Substitutions in a nanobody against a RelE/ParE family toxin

The target is a type II toxin-antitoxin system RelE/ParE family toxin from Pseudomonadota.

Target sequence: MNAQHAHKLKLILSAMHVAEQADDLRAPASWRLHTLSGRYVGYWSLTVNGNWRVIFKFVGNDIELVDYLDYH

Starting nanobody, numbered sequentially along the chain: QVQLQESGGGLVQAGGSLRLSCAASERIGDNYILGWFRQGPGKEREFAAAITQLGGVTYYADSVKGRFTISRDNDKNTVYLQMNSLKPDDTAVYYCAAGRLFLGKNFGGPEKFDYWGQGTQVTVSS

Backbone model:
Amino acid sequence: MNAQHAHKLKLILSAMHVAEQADDLRAPASWRLHTLSGRYVGYWSLTVNGNWRVIFKFVGNDIELVDYLDYH
Amino acid sequence: QVQLQESGGGLVQAGGSLRLSCAASERIGDNYILGWFRQGPGKEREFAAAITQLGGVTYYADSVKGRFTISRDNDKNTVYLQMNSLKPDDTAVYYCAAGRLFLGKNFGGPEKFDYWGQGTQVTVSS
């Protein structure tokens, strides 16, 4: 993982650590926060860089990081 | 099955330093966090420090912040805890743990960690 990805991930994870609801993660717009559908109903996605996504869900007051993947 | 093995514990005088190591038997996935819990005599197991696999982001309990540094060597599947300026209150069994990353207080608590080492004793004398 390169340094640019590590820096962006630190910002995203720090924001998730203090988030209480999805609206807390809508800025910056470049994260392209959105829900997923189909077999991933209940999951959310954020864009880290390029096609790389962080997939997560809320578990009570916490966020569970589910996956980090290259989406094409 | 991931197995975790701690090493580096021992007896040290107050003000001294120790470095703990935690070797994992295989690479742990990117959605995991590795870290250290500790349990002092008559106390509950408490969070000390952690580092995420994804991004290498570090977290510390207030009681150790500034004195302890967590780091990792991904090529060796190993996490380190450098403990400086040790105090008698740091006396505890230190457990290495790994679990899925939950972003919240104490990472959802010890019950959210799937893998645990056997623990290594750290004793700080006055």
């Amino acid at each position: 993982m390169n340094a640019q990805h590590a820096h962006k991930l630190k910002l995203i994870l720090s924001a998730m650590h203090v988030a209480e609801q999805a609206d807390d993660l809508r800025a910056p717009a470049s994260w392209r926060l959105h829900t997923l559908s189909g077999r991933y109903v209940g999951y959310w996605s954020l864009t880290v860089n390029g096609n790389w996504r962080v997939i997560f869900k809320f578990v009570g007051n916490d966020i569970e990081l589910v996956d980090y993947l290259d989406y094409h | 099955q991931v197995q975790l093995q701690e090493s580096g514990g021992g007896l040290v005088q107050a003000g001294g330093s120790l470095r703990l190591s935690c070797a994992a038997s295989e690479r742990i996935g990117d959605n995991y966090i590795l870290g250290w819990f500790r349990q002092g005599p008559g106390k509950e197991r408490e969070f000390a420090a952690a580092i995420t696999q994804l991004g290498g982001v570090t977290y510390y309990a207030d009681s150790v912040k500034g004195r302890f540094t967590i780091s990792r060597d991904n090529d060796k599947n190993t996490v380190y805890l450098q403990m400086n300026s040790l105090k008698p209150d740091d006396t505890a069994v230190y457990y290495c743990a790994a679990g899925r990353l939950f972003l919240g207080k104490n990472f959802g608590g010890p019950e959210k960690f799937d893998y645990w080492g056997q623990g290594t004793q750290v004793t700080v004398s006055s």

All structures and binding effects described here were predicted by a model, and none was measured in a laboratory.

Round 1 tried Y59T+G108V. The nanobody's Y59, in CDR2, lay against target H17, while G108 in CDR3 only grazed target D62. The calculation disfavored the pair, so the starting design remained the current lead. The variant could not be placed reliably. Threonine may be too short to cover the histidine, or valine may restrict a loop that relied on glycine's flexibility.

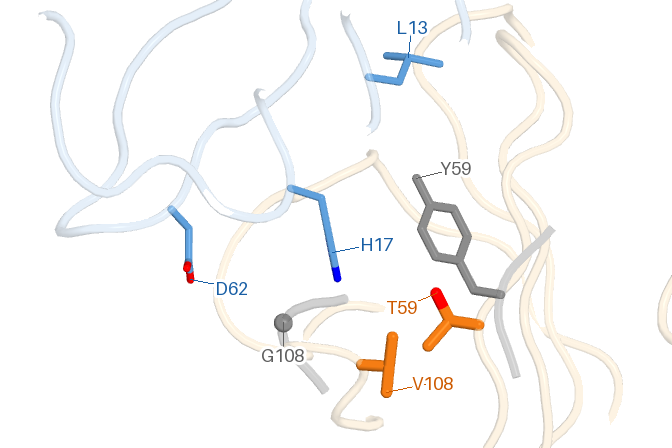
Y59T+G108V near target L13, H17 and D62, with old side chains gray, new ones orange and target residues blue. These views use one predicted model apiece and draw its polar contacts as dashes; the description keeps to bonds found in a majority of the models.

Round 2 made G55A+F107M+K112R. G55 in CDR2 brushed target M1, A6 and L9, and neither CDR3 residue had a lasting contact. Predicted affinity was higher, and this became the current lead. A55 set its methyl group against target L9, R112 formed a salt bridge with target E64, and M107 stayed unengaged. Both the added hydrophobic contact and the charge pair are plausible contributors, though neither was tested alone.

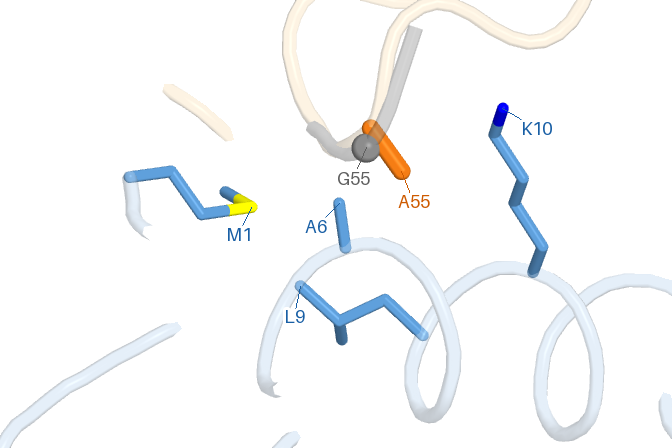
G55A with target M1, A6, L9 and K10.

Round 3 introduced N31L+F102Y+E111S. N31 in CDR1 touched target L65 and V66 and hydrogen-bonded to the V66 backbone. In CDR3, F102 rested on target V59 and D62, while E111 had no stable partner. The result was a better predicted binder, and all three substitutions were carried forward. L31 gave up the hydrogen bond and leaned on target D67. Y102 kept the old contacts, reached E64 and hydrogen-bonded to D62, and S111 remained free. A hydroxyl-bearing ring and the removal of a negative charge could both suit this acidic stretch of the target.

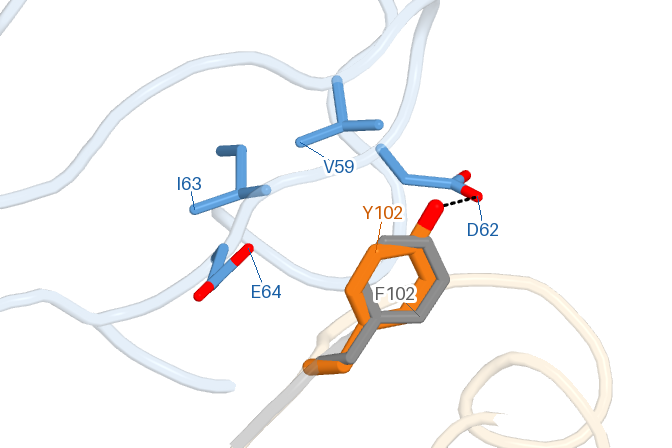
F102Y with target V59, D62, I63 and E64.

Round 4 tested G109L+D114A, at two CDR3 positions with no persistent target contact. By the model, this variant was more likely to bind, and it took over as the current lead. Neither new side chain engaged the target, but the loop's contacts rearranged. The backbones of K105 and N106 hydrogen-bonded to target D62, and M107 met target H17. Y102 moved its hydrogen bond from D62 to E64, while R112 switched its salt bridge from E64 to D62. Any benefit was probably indirect, through loop shape or reduced negative charge.

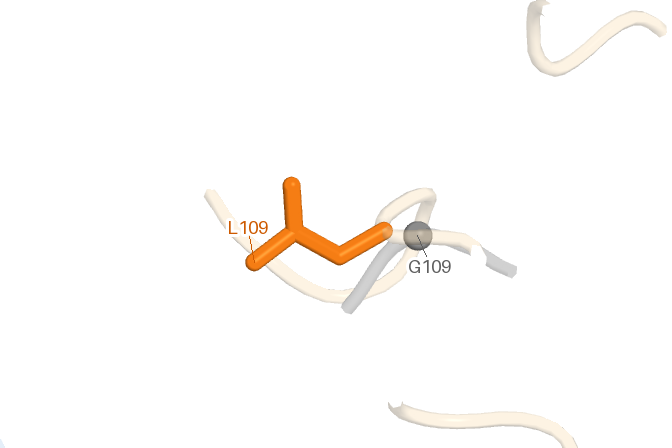
G109L, with no target residue close enough to be drawn.

Round 5 turned to CDR2 with A55P+V57F. A55 sat on target L9, and V57 on target K10 and L13. Predicted affinity was far lower, and the current lead stood. P55 touched A6, L9 and K10, and F57 kept valine's partners, although nanobody R100 lost its hydrogen bond to the target L65 backbone. The contacts hardly explain so large a drop. Proline's rigidity or phenylalanine's bulk may fit poorly against the helix.

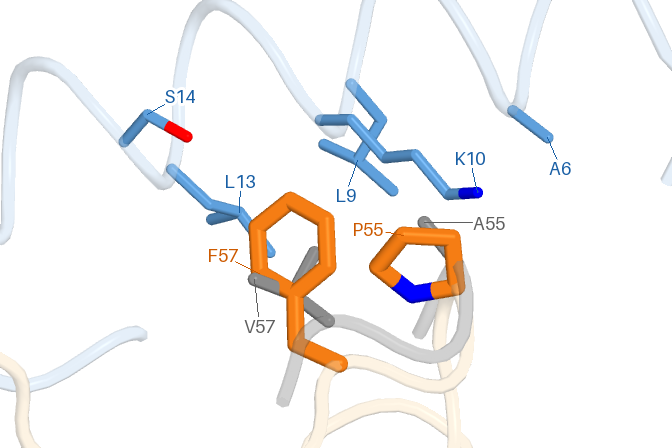
A55P+V57F with target A6, L9, K10, L13 and S14.

Round 6 changed three consecutive CDR3 residues, L101Y+Y102N+L103M. L101 lay against target L65 and paired with its backbone. Y102 covered target V59 and E64, hydrogen-bonding to the latter. L103 nestled against target L13, M16 and H17 and paired with the I63 backbone. The calculation strongly disfavored the variant, which was dropped. No dependable binding mode emerged, perhaps because the substitutions disturbed the segment that aligns CDR3 with the target's strand.

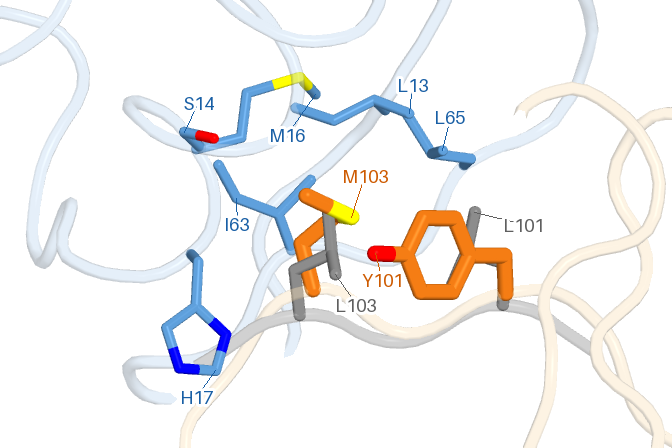
L103M and L101Y with target L13, S14, M16, H17, I63 and L65.

Round 7 combined Y59D+L103Y. Both original residues touched target H17, and L103 also contacted L13, M16 and the I63 backbone. This was a much poorer predicted binder than the current lead, and the model could not settle on a placement. Aspartate removes the ring that covered H17, while tyrosine brings extra bulk and a hydroxyl to a largely hydrophobic site. Either could be responsible.

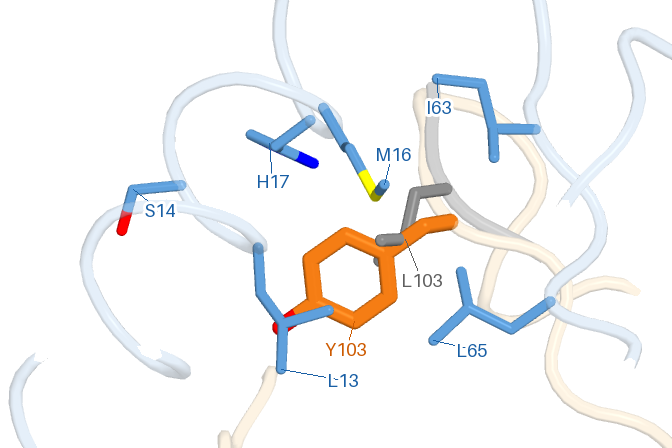
L103Y with target L13, S14, M16, H17, I63 and L65.

In round 8 the substitutions were Y59R+Y102H+N106I. The tyrosines had covered target H17 and the V59/E64 patch, respectively, and N106 had bonded to target D62 through its backbone. The model judged the variant far less likely to bind, and it was set aside. Its position on the target was uncertain. Replacing both tyrosines may have weakened the helix and strand contacts at once, and branched isoleucine may have distorted the loop.

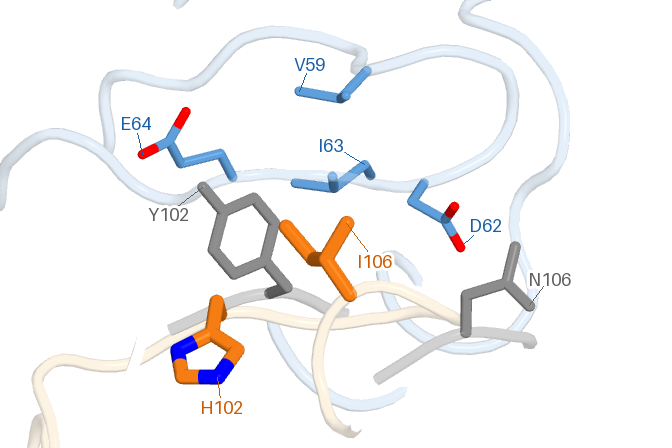
Y102H and N106I with target V59, D62, I63 and E64.

Round 9 made L103F+G104S in CDR3. L103 occupied the site by target L13, M16 and H17, and the G104 backbone hydrogen-bonded to H17. Predicted affinity fell far below that of the current lead. F103 retained leucine's contacts and also pressed on target I63, while S104 hydrogen-bonded to target D62. The nanobody shifted, gaining some contacts but losing those of L54 with target Y68, A55 with L9 and V57 with K10. Added bulk in CDR3 may have levered CDR2 out of place.

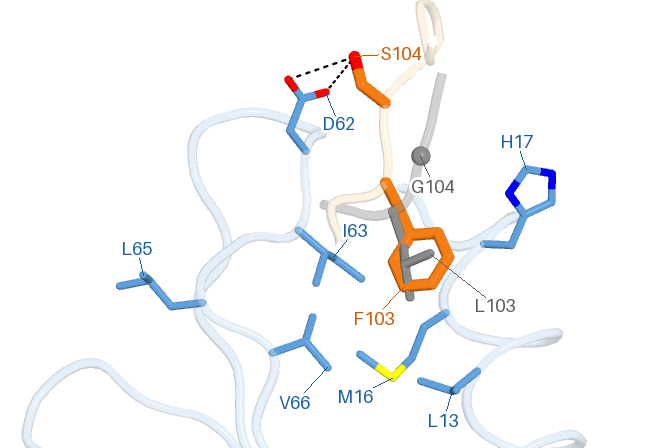
L103F+G104S with target L13, M16, H17, D62, I63, L65 and V66.

Round 10 tried Y102Q+K105A+M107V. Y102 had touched target V59 and E64, the K105 backbone had bonded to target D62, and M107 had rested on target H17. The variant was heavily disfavored by the calculation and was not kept. Q102 still hydrogen-bonded to E64 but no longer covered V59, while A105 and V107 preserved their predecessors' contacts. The lost hydrophobic cover may have mattered, as may the loss of a positive charge near acidic D62.

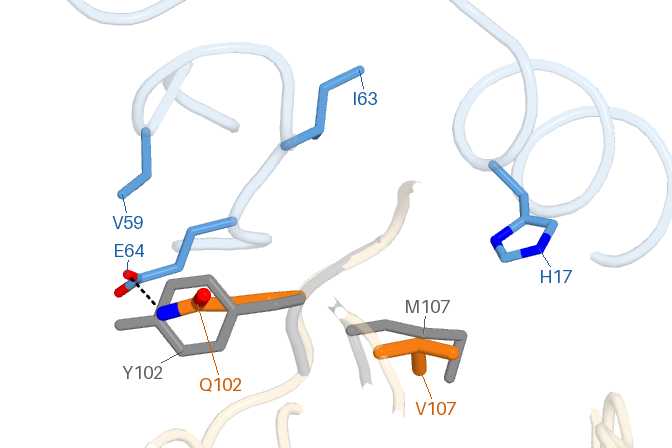
Y102Q and M107V with target H17, V59, I63 and E64.

Round 11 paired L54F+Y102M. L54 in CDR2 touched target L9 and Y68, and Y102 lay across target V59 and E64. A much poorer predicted binder resulted, leaving the current lead unchanged. F54 additionally reached target M1 and L65, while neighboring A55 slid from target L9 to K10. M102 touched both of tyrosine's partners but lacked its hydrogen bond. Crowding in CDR2 or the missing polar ring could have outweighed the extra contacts.

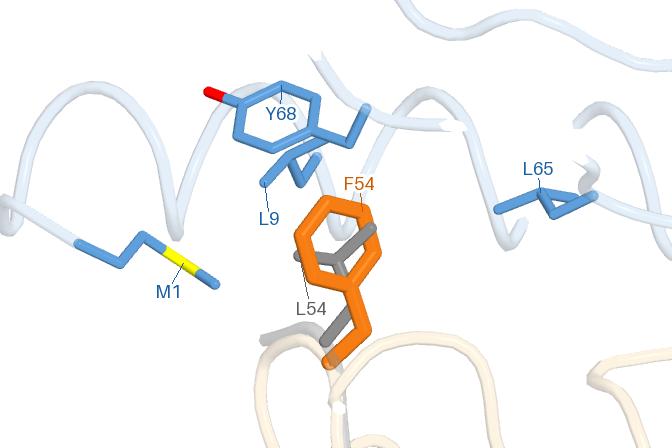
L54F with target M1, L9, L65 and Y68.

Round 12 tested R100W+L101Y+Y102M. R100 in CDR3 had formed a salt bridge with target E64 and hydrogen bonds to the L65 and V66 backbone. L101 had paired with L65, and Y102 had contacted V59 and E64. By the model, binding was far less likely, so the variant was discarded. No trustworthy complex was obtained. The new side chains offer E64 neither arginine's charge nor the hydroxyl at 102, which may have undermined the hold on the strand.

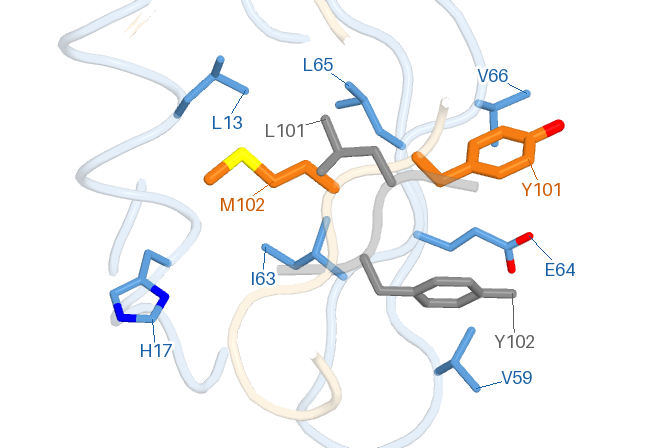
L101Y and Y102M with target L13, H17, V59, I63, E64, L65 and V66.

Round 13 introduced L31W+Y59L+Y102F. L31 had touched target V66 and D67, Y59 target H17, and Y102 target V59 and E64. Predicted affinity dropped steeply, and the current lead was retained. W31 moved along the strand to D67 and Y68, and L59 still met H17. F102 covered V59, D62 and E64 without a hydrogen bond, and nanobody R112 lost its salt bridge to D62. Weaker polar pairing with the acidic residues is one possible cause, though N106 gained a bond to D62.

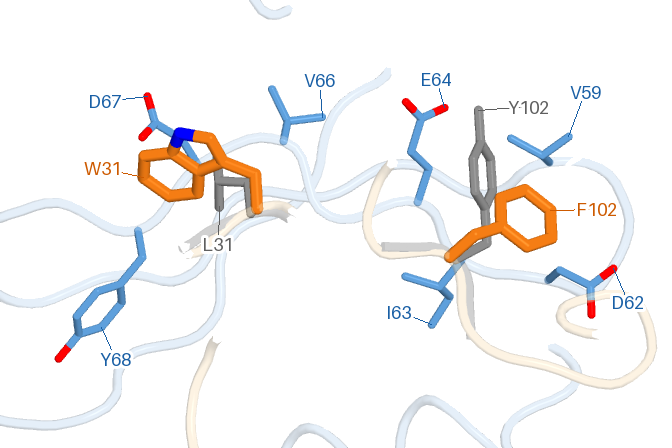
Y102F and L31W with target V59, D62, I63, E64, V66, D67 and Y68.

Round 14 made R100Y+L101H+N106H. R100 had held target E64 and the nearby backbone, L101 had paired with target L65, and the N106 backbone had bonded to target D62. The calculation disfavored this set by a wide margin, and it was dropped. Y100 scarcely reached E64. H101 kept the L65 pairing and touched target L13, while H106 added contacts with D62. Those gains apparently could not offset the lost arginine interactions, although histidine may also be too polar for position 101.

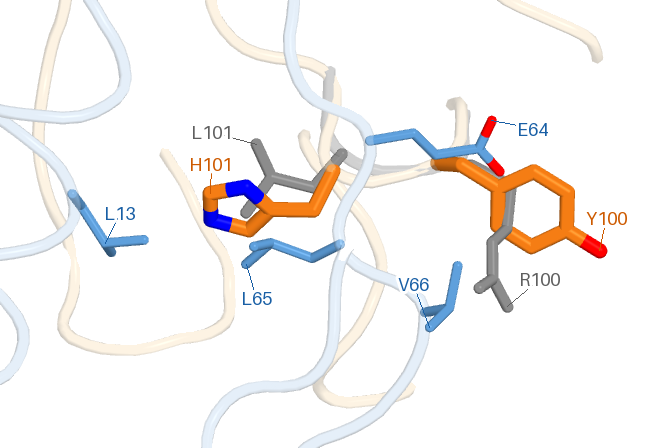
L101H and R100Y with target L13, E64, L65 and V66.

Round 15 tried V57N+G104F+R112V. V57 had rested on target K10 and L13, the G104 backbone had bonded to target H17, and R112 had paired with target D62. The variant was a far poorer predicted binder than the current lead, and its docking was unresolved. A polar group beside L13, a large ring in place of glycine and a missing salt bridge are all possible causes.

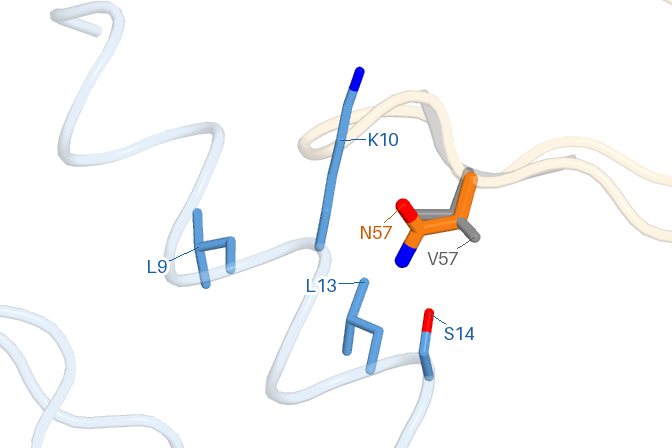
V57N with target L9, K10, L13 and S14, the variant being overlaid on the earlier design's pose.

Round 16 combined L54P+Y59D+L103N. L54 had contacted target L9 and Y68, Y59 target H17, and L103 target L13, M16, H17 and the I63 backbone. The model found it much less likely to bind than the current lead and gave no reliable arrangement. Small polar side chains probably cover the helix poorly, and proline may have reshaped CDR2.

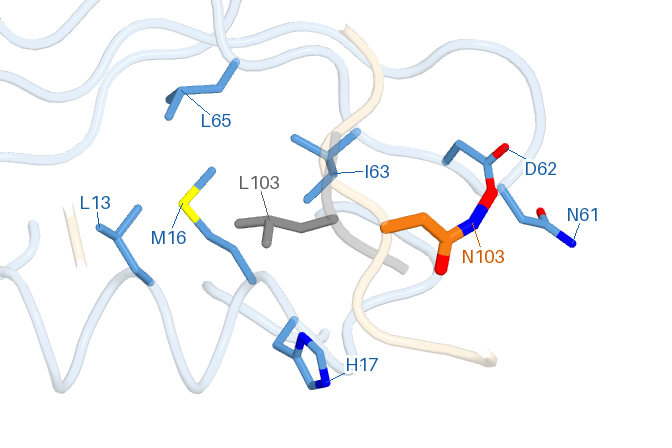
L103N with target L13, M16, H17, N61, D62, I63 and L65.

The best design overall came from round 4 and carried N31L+G55A+F102Y+M107's substitution F107M, together with G109L+E111S+K112R+D114A. It was a far better predicted binder than the start, though confidence in its modelled interface was only moderate.

Final sequence: QVQLQESGGGLVQAGGSLRLSCAASERIGDLYILGWFRQGPGKEREFAAAITQLAGVTYYADSVKGRFTISRDNDKNTVYLQMNSLKPDDTAVYYCAAGRLYLGKNMGLPSRFAYWGQGTQVTVSS

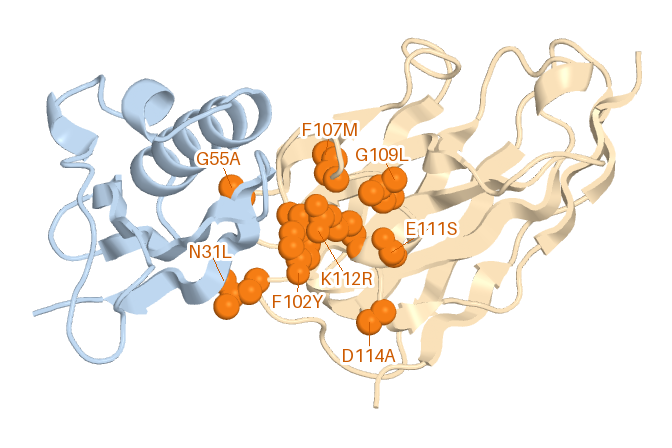
The whole final complex, with the target pale blue, the nanobody pale orange and the side chains that differ from the start as orange spheres.

Every round changed several residues, so the preferences at single positions are inferences. Along the target's D62 to V66 strand, the predictions favor backbone pairing through nanobody L101 and L103, arginines at 100 and 112 for acidic E64 and D62, and tyrosine at 102 to cover V59 while hydrogen-bonding to E64. Against the helix bearing L9, L13, M16 and H17, they favor small to medium hydrophobic side chains on the nanobody (L54, A55, V57 and L103), with Y59 and M107 beside H17 and glycine at 104. They also lean toward fewer acidic residues in CDR3. They argue against larger rings at 54, 57 and 103, proline at 54 or 55, small polar replacements facing the helix, and giving up R100, Y59 or Y102, even when a variant makes new contacts elsewhere.